# Designing a minibinder against a Halopiger DUF7344 domain

A histidine, the second of an adjacent pair in a helix, sits at the middle of this site, with nonpolar and charged side chains nearby. The target is a DUF7344 domain-containing protein from Halopiger, possibly one domain of a longer chain, and the binder is a 75-residue minibinder.

Target sequence: MSRSTHHDLLFEALADGHRRRLCAYLADRDGTVEFADACATLCERSQCSRRTLEIELHHVHLPLLADADIIDYTQGADRIEPAENLPVAETILETTAEATCT

Starting binder: MIELKFKAYHGRHPYEYILELSGNTLKQIEEEFKEEFGFKDVKAEYEDGKLYIYARTKNNNPIYLYAEGVEIIEQ

Modelled complex:
Amino acid sequence: MSRSTHHDLLFEALADGHRRRLCAYLADRDGTVEFADACATLCERSQCSRRTLEIELHHVHLPLLADADIIDYTQGADRIEPAENLPVAETILETTAEATCT
Amino acid sequence: MIELKFKAYHGRHPYEYILELSGNTLKQIEEEFKEEFGFKDVKAEYEDGKLYIYARTKNNNPIYLYAEGVEIIEQ
Repeated sequence: MSRSTHHDLLFEALADGHRRRLCAYLADRDGTVEFADACATLCERSQCSRRTLEIELHHVHLPLLADADIIDYTQGADRIEPAENLPVAETILETTAEATCT
Repeated sequence: MIELKFKAYHGRHPYEYILELSGNTLKQIEEEFKEEFGFKDVKAEYEDGKLYIYARTKNNNPIYLYAEGVEIIEQ
């Protein structure tokens, strides 16, 4: 496994708006969050179907974030926890937000 | 209207969640995933109480859904 694999996982995980917003949501709350609350917040901001977002979170977004060690989630996926790389993801997002800032 | 417990996979970490579907036939389930959820390339298969759904999101991410203990009226 190449040493750039960890960077690839982090940038792949952050290449989606829902995943970036979930990271910000977790950082703002300093801890474990309810899946339902996070989903509702993401839906409100992006105006997507709640049911579609739930399916995508379970099958795409949460797995990708977990692969990058940004999150963990509890058995049954009821709660989402920050993981080792959430602070790294926050730094990346803060830097890129400033670069794309109005 | 049926309530199914679906499994999601991330490597070796299976996660379960409940999704309520309007239809109870394979064709109805495929149509719901296409029309209500906006997925593409949807294929549903049923065998011996097990439901398998393959699809892609509109961003082309592949997804795979699996549920056990399912009763389907027609195929």

All structures and outcomes here are computed, and only experiments could confirm them. Each trial edits the current lead, the best design so far, which at first is the starting binder. Residues belong to the binder unless marked as the target's.

## Trial 1

Q: Is E16Q/E20K/F37H harmful or helpful?

A: Very harmful, the prediction suggests, and no reliable binding arrangement emerges. In the current lead, loop residue E16 grazes target G76, and E20 makes a backbone hydrogen bond to target R51. F37, in helix 1, rests against target R51 and I55 and hydrogen-bonds through the backbone to target T52. Lysine may be repelled by the arginine, and histidine is more polar than phenylalanine, but the effects cannot be separated.

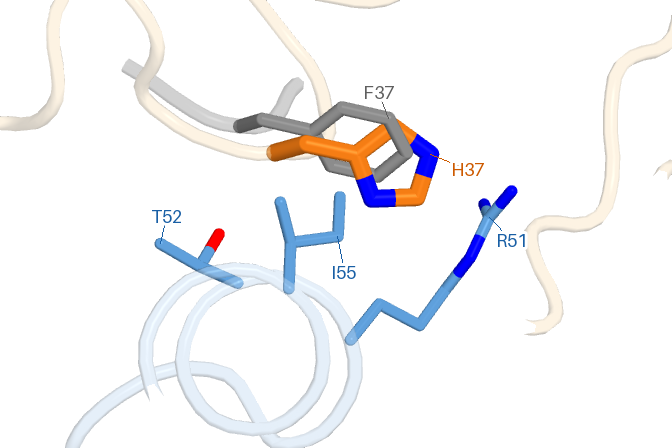
F37H is overlaid on the earlier pose near target R51, T52 and I55, with the old side chain gray, the new one orange and the target's residues blue. Throughout, dashed lines are the polar contacts of just the one model drawn; some don't hold up in repeat predictions, and the text doesn't count them.

## Trial 2

Q: What verdict would you give L65A for binding the target?

A: Unfavourable; predicted binding drops sharply, and the binder's placement becomes uncertain. L65, in strand 5, lies against target H59, the central histidine. Alanine is probably too short to cover that ring.

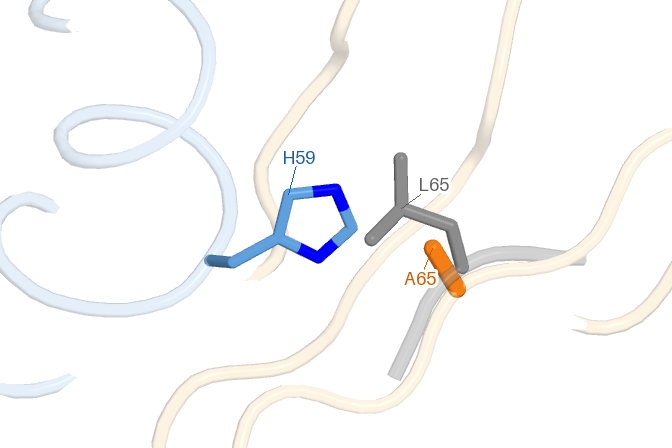
L65A is superimposed on the earlier pose beside target H59.

## Trial 3

Q: Can the Y17K variant out-bind the current lead?

A: No, it is predicted to fall far short, with no dependable complex. Y17, in strand 2, nestles against target H58 and H59 and hydrogen-bonds to the latter. A flexible, charged lysine likely cannot replace a flat ring tipped with a hydroxyl.

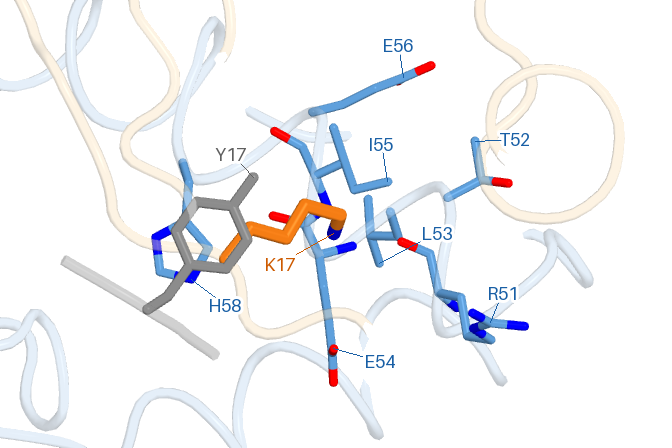
Y17K is placed on the earlier pose near target I55, E56 and H58.

## Trial 4

Q: Does Y15M/Y17F/E36D harm or help?

A: It does considerable harm in the model, which cannot settle on a pose. Loop residue Y15 leans on target Y73, while E36 in helix 1 only brushes target T52. Phenylalanine keeps the ring at position 17 but lacks the hydroxyl that probably bonds to target H59. Losing that hydroxyl or the ring at position 15 could each explain the result.

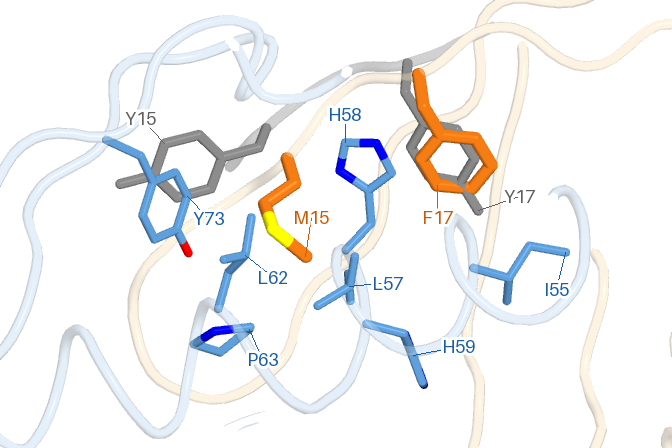
Y15M and Y17F are shown with target H58, H59, P63 and Y73.

## Trial 5

Q: What is the verdict on Y9M/Y17R/F33Y?

A: Strongly unfavourable; computed binding falls and no trustworthy pose remains. Y9 in a loop and F33 in helix 1 make only glancing contact, with target P63 and I55 respectively. Y17R is the likeliest cause, since it again puts a positive charge against the target's histidines, though it is not tested alone.

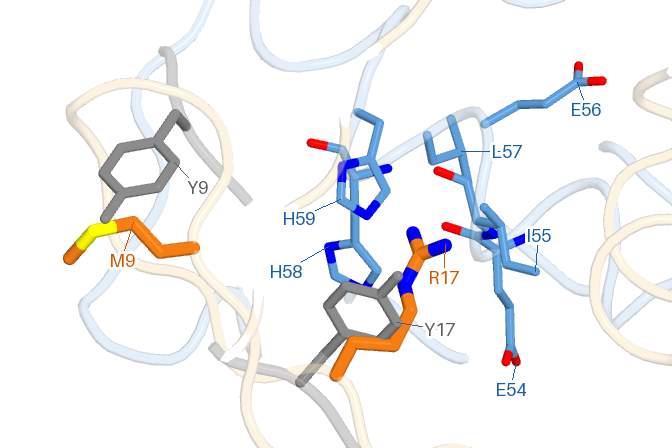
Y17R and Y9M are overlaid on the earlier pose, with target I55, H58 and H59.

## Trial 6

Q: Can E16T/L21F/E32L beat the current lead?

A: No, its predicted binding is far weaker and its position unresolved. E16 skims target G76, and L21 in strand 2 skims target R51. E32, in helix 1, forms a salt bridge with that arginine, which leucine cannot do. The missing charge is a plausible cause, as is crowding by the larger F21.

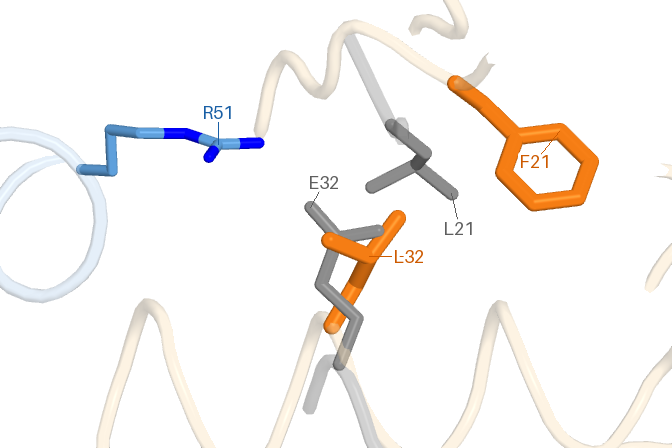
E32L and L21F are set on the earlier pose around target R51.

## Trial 7

Q: Is L21P/F33L/L65V harmful or helpful?

A: Apparently very harmful, as the model finds no convincing complex. L21 and F33 have just marginal contact with target R51 and I55 respectively, so their edits may act through the fold. Proline, in particular, removes a backbone hydrogen-bond donor from a strand. Valine at position 65 may also be too short to reach target H59.

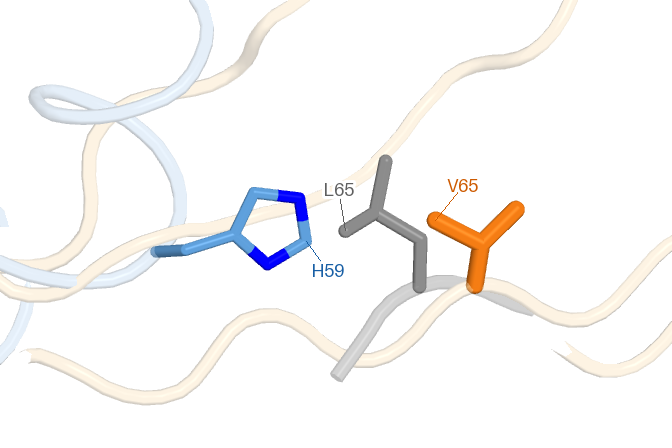
L65V is superimposed on the earlier pose next to target H59.

## Trial 8

Q: How would you judge Y17T/Y64T/L65S?

A: Unfavourably; expected binding drops steeply, leaving no reliable pose. All three positions meet target H59: Y17 through its side chain, Y64 in strand 5 through a backbone hydrogen bond, and L65 through nonpolar contact. Small polar replacements probably leave the histidine uncovered.

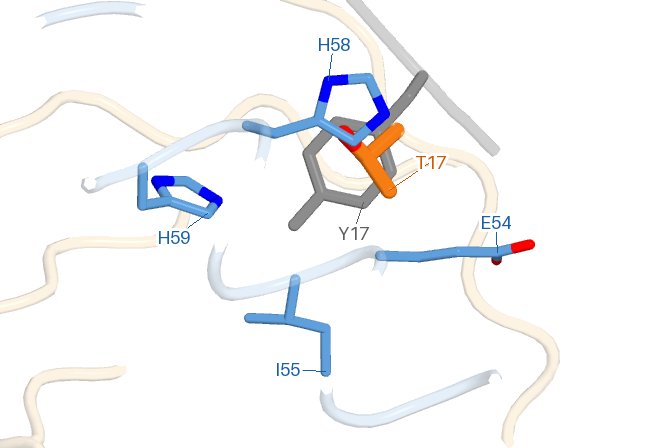
Y17T is placed on the earlier pose near target I55, H58 and H59.

## Trial 9

Q: Can the I63H variant out-bind the current lead?

A: No, it trails badly in the prediction and cannot be placed with confidence. I63, in strand 5, fits against target H59 and V60. Branched, nonpolar isoleucine suits both a strand and a neighbouring valine, whereas a polar ring likely fits less well. The starting binder is still the current lead.

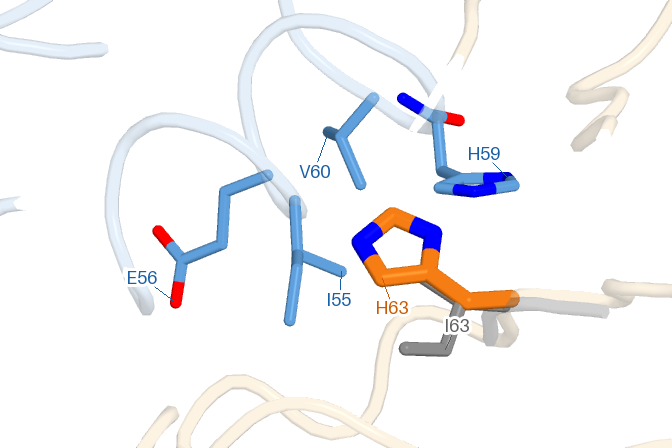
I63H is overlaid on the earlier pose among target I55, E56, H59 and V60.

## Trial 10

Q: Is A55M harmful or helpful?

A: Helpful, according to the prediction. A55, in strand 4, has no lasting contact with the target, while the longer methionine just reaches target I55. Elsewhere, Y15 gains contact with target G76, and Y64 loses its backbone hydrogen bond to target H59. The direct contact is too light to explain much, so methionine may help by filling space within the binder. This variant becomes the current lead.

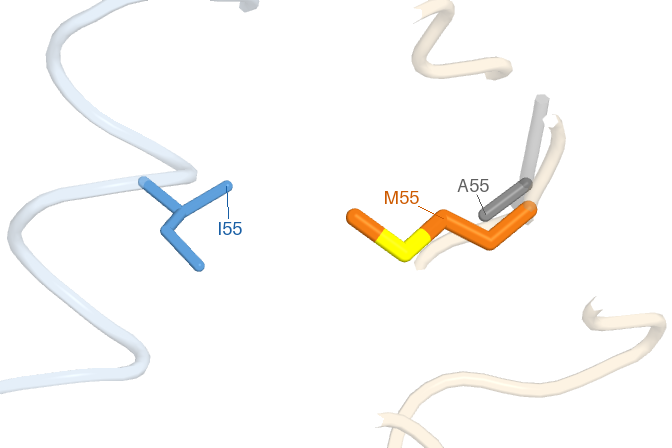
A55M is shown beside target I55.

## Trial 11

Q: What verdict would you give Y9L/H13Y/F37L?

A: Favourable; predicted binding goes up. Y9L gives up faint contacts with target P63 and Y73. In the loop, H13 has no steady partner, but Y13 settles against target Q75. L37 keeps the contact with target R51 and the backbone bond to target T52, though it no longer nestles against target T52 and I55.

Meanwhile, R12 gains salt bridges to target D69 and D72, L19 gains contact with target R51, and A8 eases away from target H58. The loop's broader contact may drive the gain, but no edit is isolated. All three carry forward.

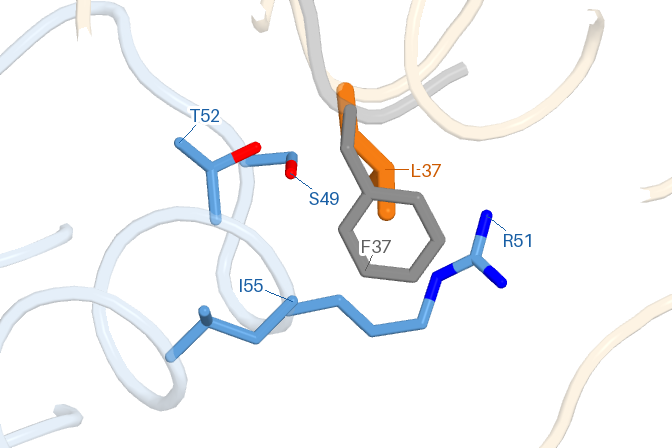
F37L is shown with target S49, R51, T52 and I55.

## Trial 12

Q: Can Y15I/L37T/M55F outdo the current lead?

A: No, modelled binding falls far short, with no settled pose. In the current lead, Y15 hydrogen-bonds to target H58 and lies among target H58, Y73, G76 and A77. Isoleucine offers neither its ring nor its hydroxyl. Threonine may also cover target R51 less well than L37 does, and a rigid phenylalanine may not fit where M55 grazes target I55.

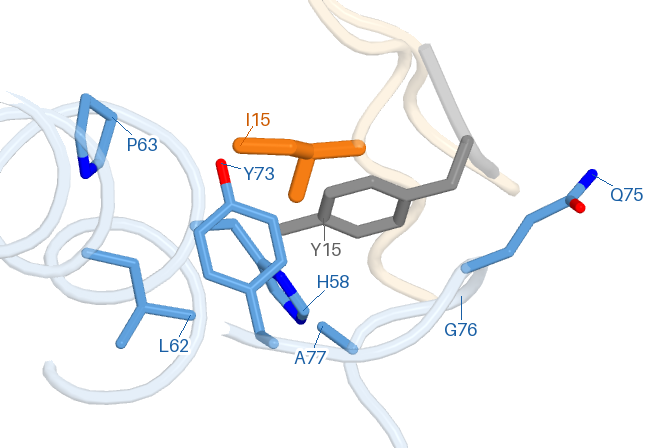
Y15I is set on the earlier pose near target H58, Y73, G76 and A77.

## Trial 13

Q: Does F6I/A8P/R12K harm or help?

A: It helps, by the model's estimate. F6, in strand 1, has no steady target contact, while I6 lightly meets target H59. Loop residue A8 only brushes target H58 and H59, but P8 sits firmly against the latter. K12 loses the salt bridges to target D69 and D72 and merely skims target D72 and Y73. L19 also loses contact with target R51, and I63 with target I55.

Closer cover of target H59, perhaps with a stiffer loop, may outweigh these losses, although credit cannot be assigned. All three edits join the current lead.

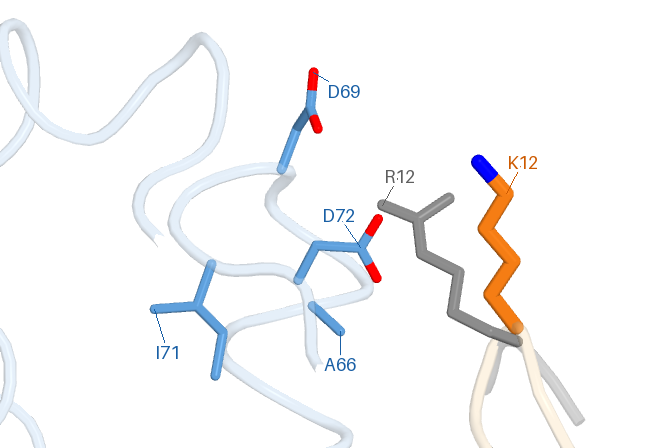
R12K is shown near target A66, D69, I71 and D72.

## Trial 14

Q: What is the verdict on L37R/Y64M/L65R?

A: Unfavourable; computed binding drops heavily and the pose becomes unreliable. L37R puts a positive charge beside target R51, inviting repulsion. L65R brings another to target H59, where leucine provides nonpolar cover. Y64 now only grazes that histidine, so the arginines are the more likely causes.

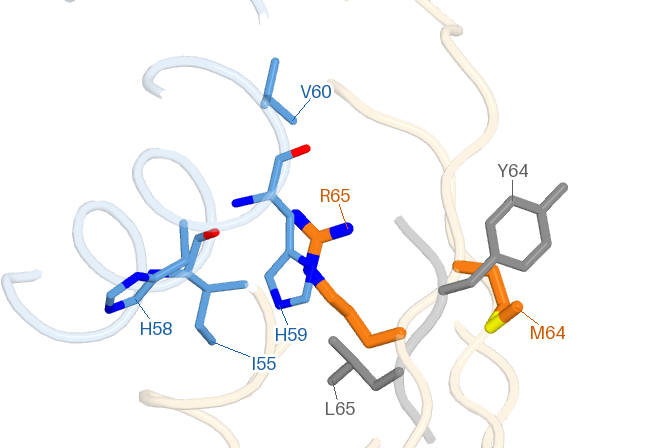
L65R and Y64M are overlaid on the earlier pose near target I55, H58, H59 and V60.

## Trial 15

Q: Can P8A/E32I/N59L out-bind the current lead?

A: No, it is predicted to fall short. A8 returns to faint contact with target H58 and H59, and I32 cannot keep the salt bridge to target R51. The binder's loop residue N59 hydrogen-bonds to target D16, which L59 only brushes. Each edit weakens an interaction, so any of them may contribute.

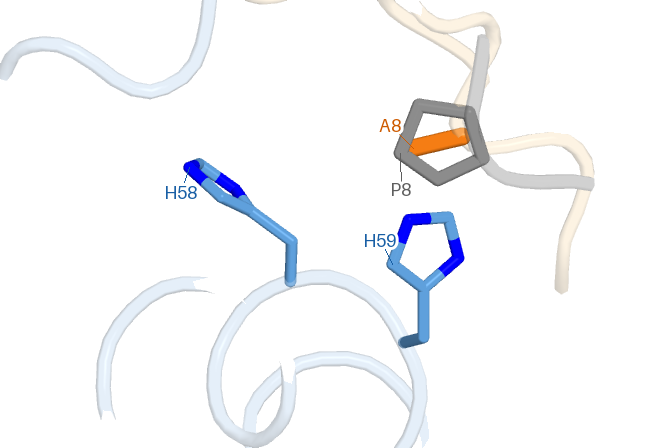
P8A is shown beside target H58 and H59.

## Trial 16

Q: Is L65M harmful or helpful?

A: Harmful, the prediction indicates. Methionine lies against target H59 just as leucine does, so the contacts do not explain the loss. Leucine's branched, less flexible side chain may simply fit better.

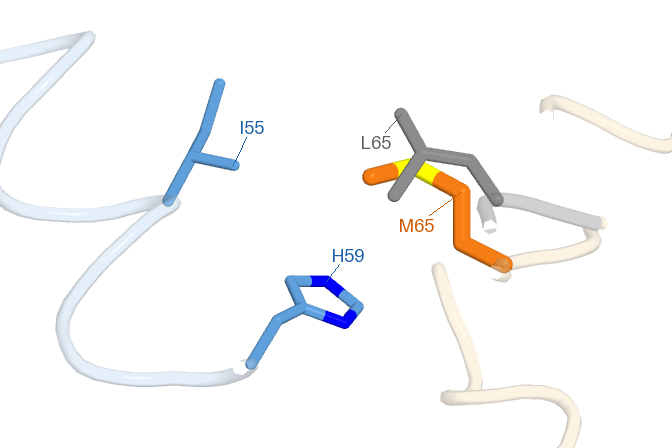
L65M is shown with target I55 and H59.

## What the target wants

The best design comes from trial 13 and carries F6I/A8P/Y9L/R12K/H13Y/F37L/A55M. It is predicted to bind far better than the starting binder, with a confidently modelled interface.

Final binder: MIELKIKPLHGKYPYEYILELSGNTLKQIEEEFKEELGFKDVKAEYEDGKLYIYMRTKNNNPIYLYAEGVEIIEQ

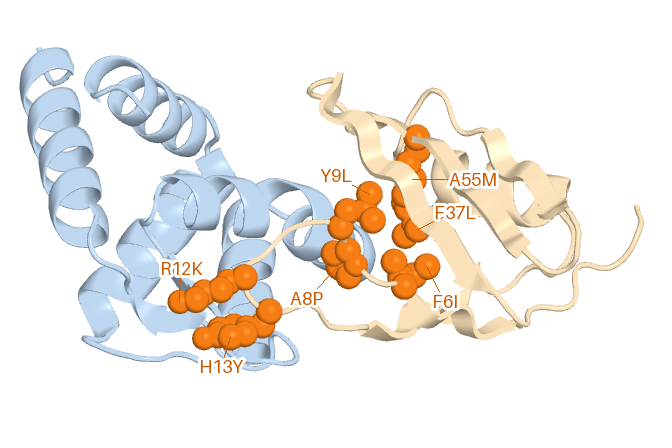
The final complex shows the target in pale blue and the binder in pale orange, with side chains that differ from the start as orange spheres.

Above all, the predictions favour close cover of target H59, supplied by P8, Y17, I63 and L65. Single edits support tyrosine over lysine at 17, isoleucine over histidine at 63, and leucine over alanine or methionine at 65. They also favour methionine over alanine at binder position 55, near target I55.

The evidence elsewhere comes from combined edits and modelled contacts. It favours tyrosine at 15 for target H58 and Y73, tyrosine at 13 for target Q75, and asparagine at 59 for target D16. Target R51 pairs with acidic E32 and E36 and lies against nonpolar L37, while L19 and F39 cover target I55.

The predictions argue against positive charges near target R51 or H59, and against small or polar replacements for the side chains covering that histidine. The salt bridges to target D69 and D72 appear dispensable.